Engineer: An aspartate sits beside a strip of leucines and isoleucines on the helices of our target, the ATP synthase epsilon chain from Oceanirhabdus. The binder is a nanobody, numbered sequentially.

Target: MREFNIKIISTQGTFMEDKIEEIKLKDLDGKFSILSNHEARVVFIVPCRGEVVRKSSRETLFLSFGILNVDENGDVLITCEACEWKKDIDINRSKKSKERALNRIDKNKDGIDIQRAEKALMRALARIESVS

Starting binder: QVQLQESGGGLVQAGGSLRLSCAASGTISLILRMGWYRQAPGKERELVASINFKGSTEYADSVKGRFTISRDNAKNTVYLQMNSLKPEDTAVYYCAVRVIINTPGVRSEQYWGQGTQVTVSS

Predicted starting complex, target first:
């Protein structure tokens, strides 16, 4: 399978810069993949369990809210809120974040505060899924 | 979709007991809170009792000490044990279930049962 260049930037700086065969992520419509020679486009990414596919390996990551851009050469730039490899995810902290978010949704009557808690829940669920 | 099946209502003499149940089924990812509301003719629907995902309970002042809410997580079912019933408890009782929907995005949704009549005679 052909490779393409990818760069992932988070609020902490460059997370990775590499040549890969496929990246699997999620938007509001569901899971999607980018392969070599994909047409140019912009995708809004939601927190998800993702996968980076190389010739001889696959790596699982958590990727939060962000924008994926495929340029005219089929190369990918992702800018996101947060990125973490599976091995670096603190599962216990993620479970606590899930519980905090559920409590906020349960007790909150304000629609704006509920929406913020729902986004926090989405991040926590995605982190937990990424460790599974 | 989520469907709610209510049971246990009916006619009872004052001082008697009833047990309501409500089973939730369908595409359920996570249940945040389950409970019961009631509505008497000409009045607004009011909370009677609810229980959240951690087992924390909430009761209307008018039913404290007389009603007990519990849930069976394996069956996605909530129960309301109503003891020492009074004519003032006469109402249609509605099951309410609040769930988390995780497609598309994450949001909470509330579902209501069809209602079951509870009538307490003097």
């Amino acid at each position: 399978m052909r490779e393409f260049n990818i760069k992932i930037i988070s609020t902490q700086g460059t997370f990775m810069e590499d040549k890969i065969e496929e990246i699997k992520l999620k938007d509001l419509d569901g899971k999607f993949s980018i392969l070599s020679n994909h047409e140019a486009r912009v995708v809004f990414i939601v927190p998800c369990r993702g996968e980076v596919v190389r010739k001889s390996s696959r790596e699982t990551l958590f990727l939060s809210f962000g924008i994926l851009n495929v340029d005219e050469n089929g190369d990918v730039l992702i800018t996101c809120e947060a990125c973490e490899w599976k091995k670096d995810i603190d599962i216990n902290r993620s479970k606590k974040s899930k519980e905090r978010a559920l409590n906020r949704i349960d007790k909150n009557k304000d629609g704006i505060d509920i929406q913020r808690a729902e986004k926090a829940l989405m991040r926590a669920l995605a982190r937990i899924e990424s460790v599974s | 979709q989520v469907q709610l099946q209510e049971s246990g209502g009916g006619l009872v003499q004052a001082g008697g007991s009833l047990r309501l149940s409500c089973a939730a089924s369908g595409t359920i990812s996570l249940i945040l809170r389950m409970g019961w509301y009631r509505q008497a003719p000409g009045k607004e629907r009011e909370l009677v009792a609810s229980i959240n995902f951690k087992g924390s309970t909430e009761y209307a002042d008018s039913v404290k000490g007389r009603f007990t809410i519990s849930r069976d997580n394996a069956k996605n079912t909530v129960y309301l044990q109503m003891n020492s019933l009074k004519p003032e408890d006469t109402a249609v009782y509605y099951c309410a279930v609040r769930v988390i929907i995780n497609t598309p995005g994450v949001r909470s949704e509330q579902y209501w049962g069809q209602g079951t009549q509870v009538t307490v005679s003097s």

Analyst: That is the target's D106. All structures and binding outcomes here are computed, not measured. Each design is compared with the reference, the best so far.

Engineer: Does Q110D, in CDR3, make a better binder?

Analyst: No, they're predicted to be on par. Neither side chain keeps contact with the target. The binder's R98 gains a hydrogen bond to the target's N108 backbone, without evident benefit.

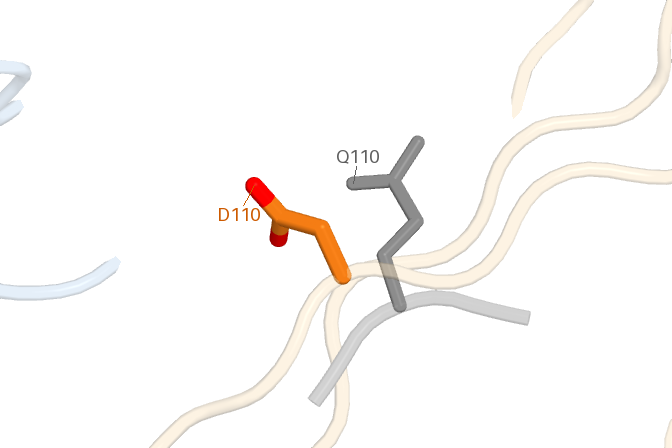
Q110D, with no target residue near enough to draw; close-ups show old side chains gray, new ones orange and target residues blue. In every panel, a dashed line is a polar contact in that particular model; the discussion ignores those that don't recur across predictions.

Engineer: Which way does L32V/R33Y/N52K/R98V push binding?

Analyst: Sharply downward in the prediction, with no reliable placement. Spread across all three CDRs, these edits replace L32's packing, R33's salt bridge and N52's hydrogen bond to target D106, and R98's bond to the target's I105 backbone. Losing the aspartate's partners may matter, but no edit is isolated.

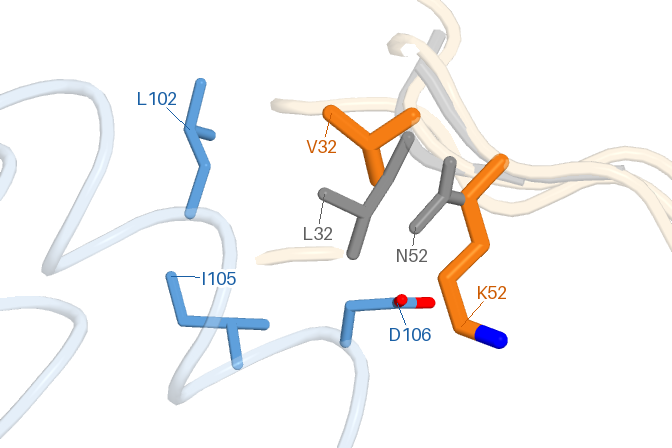
N52K and L32V laid onto the earlier pose, with target L102, I105 and D106.

Engineer: Would L32V alone be an upgrade?

Analyst: Yes, a predicted upgrade, and it becomes the reference. This CDR1 residue keeps target I105 and D106 but releases L102. The binder's L30 and F53 gain packing on target K98 and E99, respectively, while R98 loses its backbone bond. The shorter side chain may let neighbouring loops settle closer.

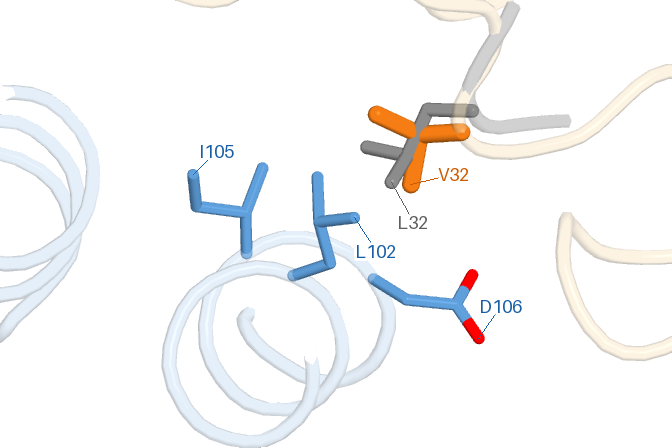
L32V with target L102, I105 and D106.

Engineer: With L30I/P104G, does binding stay the same?

Analyst: No, it's predicted to increase, so both edits carry forward. In CDR1, residue 30 stays on target L102 and trades K98 for the more hydrophobic L125. In CDR3, proline's packing on target L28 gives way to glycine grazing K26, D27, L28 and V46. Better packing or a freer loop could be responsible.

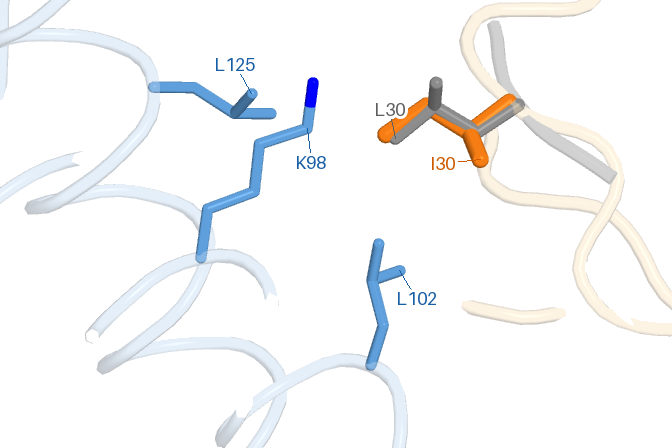
L30I with target K98, L102 and L125.

Engineer: What would you expect from K54T, in CDR2?

Analyst: Expect roughly unchanged binding. Lysine packs against target E99 and forms a salt bridge with it, while threonine makes no lasting contact. That charge pair seems dispensable.

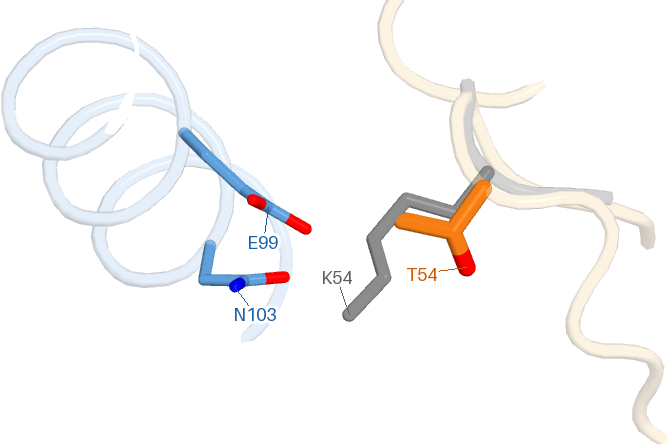
K54T with target E99 and N103.

Engineer: Is binding better after S108A, in CDR3?

Analyst: Not better; it's modelled as unchanged. Serine bonds to target E118 through both side chain and backbone. Alanine keeps the backbone bond, suggesting the hydroxyl adds little.

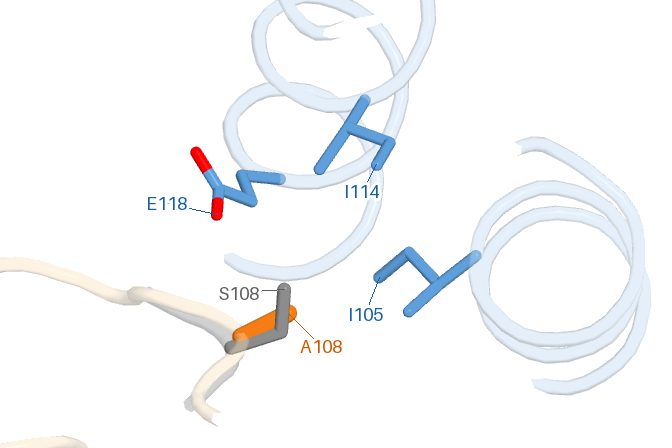
S108A with target I105, I114 and E118.

Engineer: Does R33L/K54R/R107L/S108K give a better binder?

Analyst: No, a far poorer one by prediction, and its placement is uncertain. The edits remove R33's bridge to target D106 and alter the binder's partner for E99, plus two CDR3 residues beside E118. The lost bridge and crowding at 108 are both plausible causes.

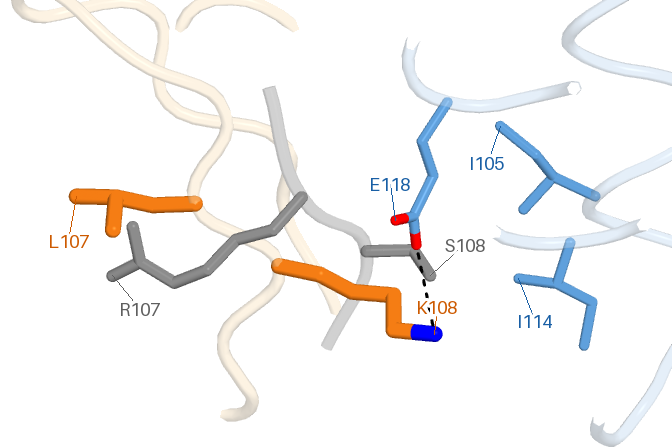
S108K and R107L with target I105, I114 and E118.

Engineer: In which direction does F53S/R98I move binding?

Analyst: Downward, as modelled. In CDR2, F53 covers target E99, L102 and N103, while CDR3's R98 only brushes I105. Neither replacement holds a contact, and the binder's R33 ends up near the target's like-charged K107. Losing the ring's packing is my guess, though the edits aren't separated.

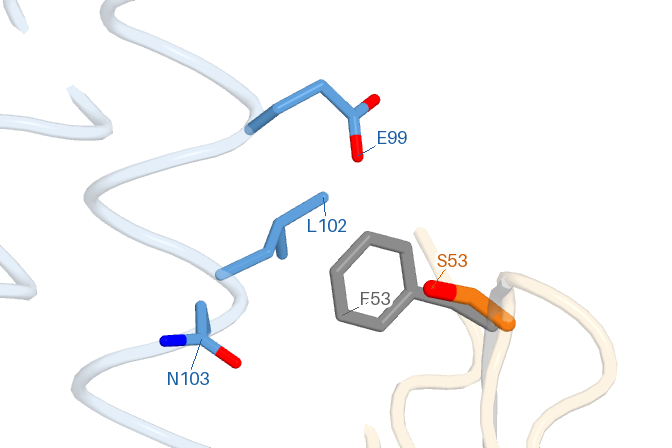
F53S with target E99, L102 and N103.

Engineer: Suppose we swap in I30L/F53I/I100Y/G104S. An upgrade?

Analyst: No, a large predicted downgrade, with no dependable pose. In the reference, I30, F53 and CDR3's I100 all meet target L102, and I100 also reaches I105 and L121. Reshaping that cluster, along with the CDR3 glycine, may spoil the fit, but I can't single out a cause.

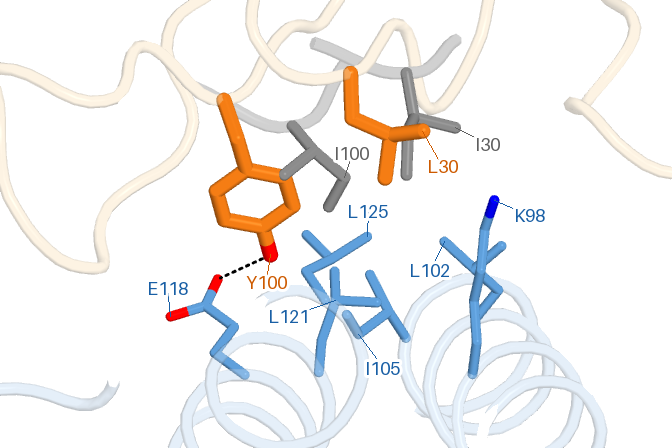
I100Y and I30L with target K98, L102, I105, E118, L121 and L125.

Engineer: If G105L were the only difference, would binding remain the same?

Analyst: Yes, about the same in the model. This CDR3 glycine skims target M122, whereas leucine rests against both M122 and L28. The contacts don't explain why that extra packing brings no gain.

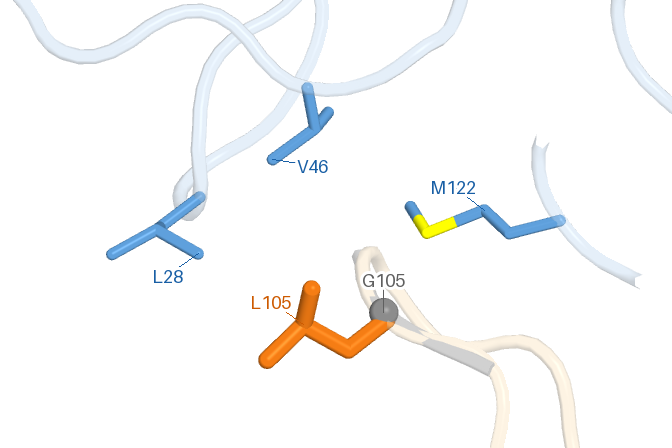
G105L with target L28, V46 and M122.

Engineer: What should I expect from N52K/S108H?

Analyst: Expect much weaker binding. The pose shifts. CDR2's N52 loses its hydrogen bond to target D106, with lysine instead lying against I105 and D106 and bonding to the target's backbone at I105 and N108. Histidine hardly reaches E118, and R33's bridge to D106 breaks. Either larger side chain could be displacing the binder.

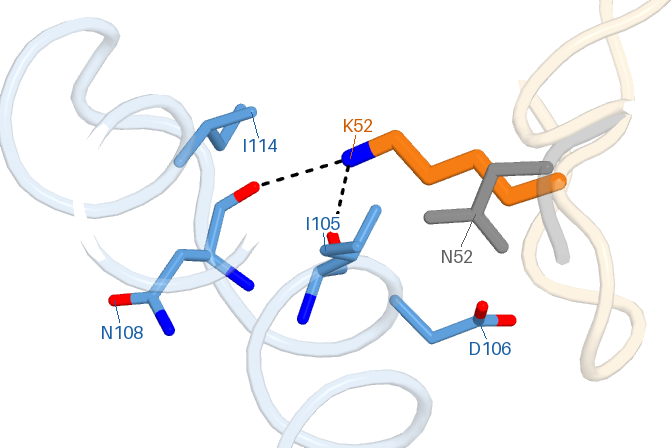
N52K with the old binder laid onto the new pose, beside target I105, D106, N108 and I114.

Engineer: On the current reference, is binding better after Q110D?

Analyst: Not better; the prediction is again level. Residue 110 stays off the target, and the binder's R98 gains bonds to the target's backbone at I105 and N108 to little effect.

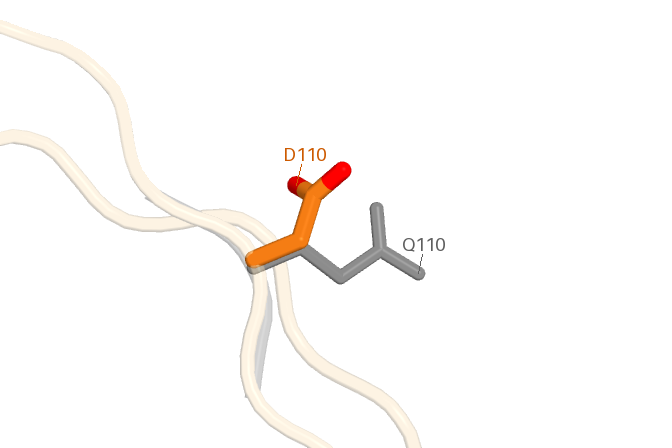
Q110D, with no target residue near enough to draw.

Engineer: Is the R33S/F53Y/V106P/S108F design a better binder?

Analyst: No, it's predicted to be far poorer, and can't be placed with confidence. It removes R33's bridge, adds a hydroxyl to F53, puts proline where CDR3's V106 packs on target E118, L121 and M122, and enlarges residue 108. Any of these could contribute.

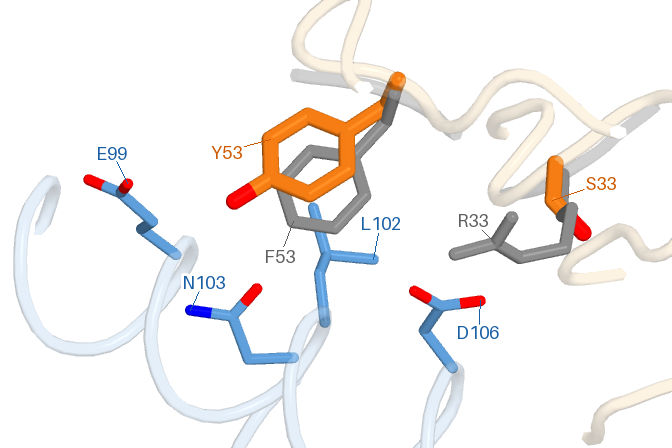
F53Y and R33S laid onto the earlier pose, with target E99, L102, N103 and D106.

Engineer: Where does N102E, in CDR3, push binding?

Analyst: Nowhere; the prediction stays put. Asparagine lightly touches target K26 and L125. Glutamate grazes only L125 and forms no bridge to K26, while the binder's I30 leaves L125.

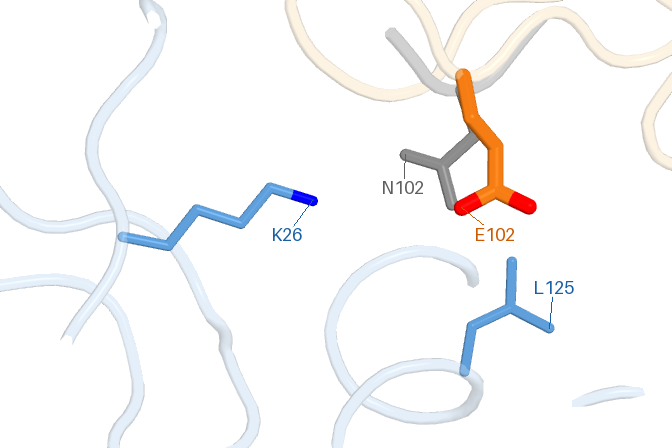
N102E with target K26 and L125.

Engineer: Would S108L be an upgrade?

Analyst: No, a predicted downgrade. Leucine keeps the backbone bond to target E118 and packs on I105, but the binder's I100 loses target L102, despite new contacts from I30 and R98. Since alanine is tolerated, bulk is a likelier problem than the missing hydroxyl.

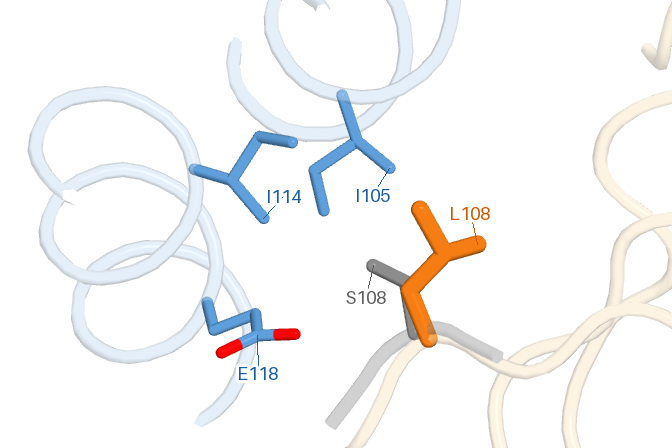
S108L with target I105, I114 and E118.

Engineer: With S56E/N102R/G105L/Q110D, does binding remain the same?

Analyst: No, it's predicted to increase, and all four edits carry forward. In CDR2, residue 56 goes from no lasting contact to a salt bridge with target K107, albeit near the like-charged D106. The binder's R102 packs on target L125 and bridges to E129, despite nearby K26, while I30 leaves L125. Its L105 meets target L28 and M122, and D110 stays clear. Those last two edits are each neutral alone, so the new bridges plausibly help, though neither is isolated.

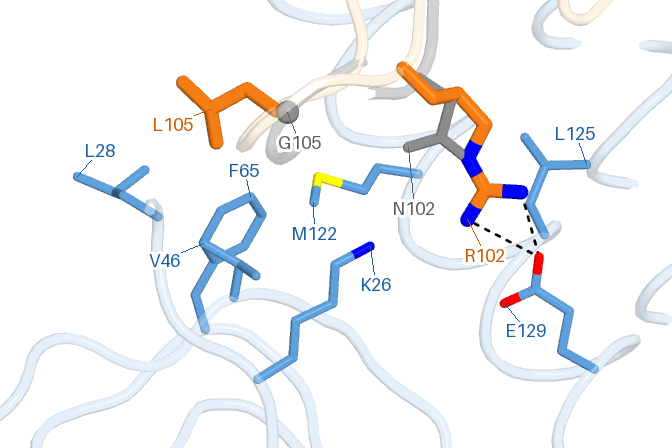
G105L and N102R with target K26, L28, V46, F65, M122, L125 and E129.

Engineer: Which design is best overall?

Analyst: That one, carrying L30I/L32V/S56E/N102R/P104G/G105L/Q110D. It is predicted to bind far better than the start, with a confidently modelled interface.

Final binder: QVQLQESGGGLVQAGGSLRLSCAASGTISIIVRMGWYRQAPGKERELVASINFKGETEYADSVKGRFTISRDNAKNTVYLQMNSLKPEDTAVYYCAVRVIIRTGLVRSEDYWGQGTQVTVSS

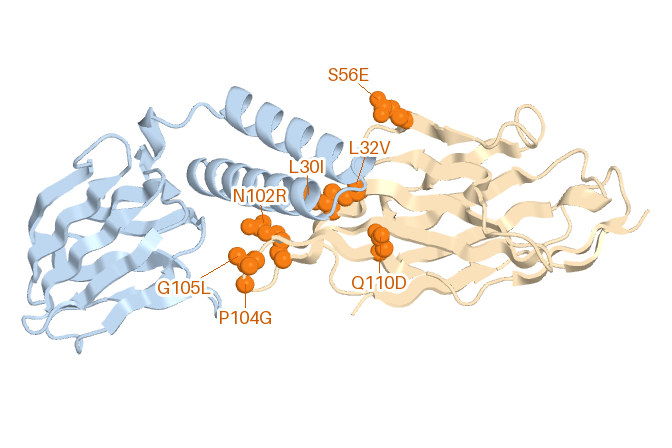
The final complex, target pale blue and binder pale orange, with side chains that differ from the start as orange spheres.

Engineer: So what does this target want from a binder?

Analyst: The predictions favor hydrophobic side chains over the target's L102, I105, L121 and M122, supplied by the binder's I30, V32, F53, I100 and V106, with valine preferred to leucine at 32. They favor keeping R33 and N52 as polar partners for target D106, although those are only ever changed alongside other residues. Binder position 108 suits a small residue whose backbone bonds to target E118. Glutamate at 56 and arginine at 102, facing target K107 and E129, are promising as part of a combination, while 54, 105 and 110 tolerate the single edits tried. They argue against bulk at 108, and against combined edits that strip D106 of its partners or remodel the cluster on target L102.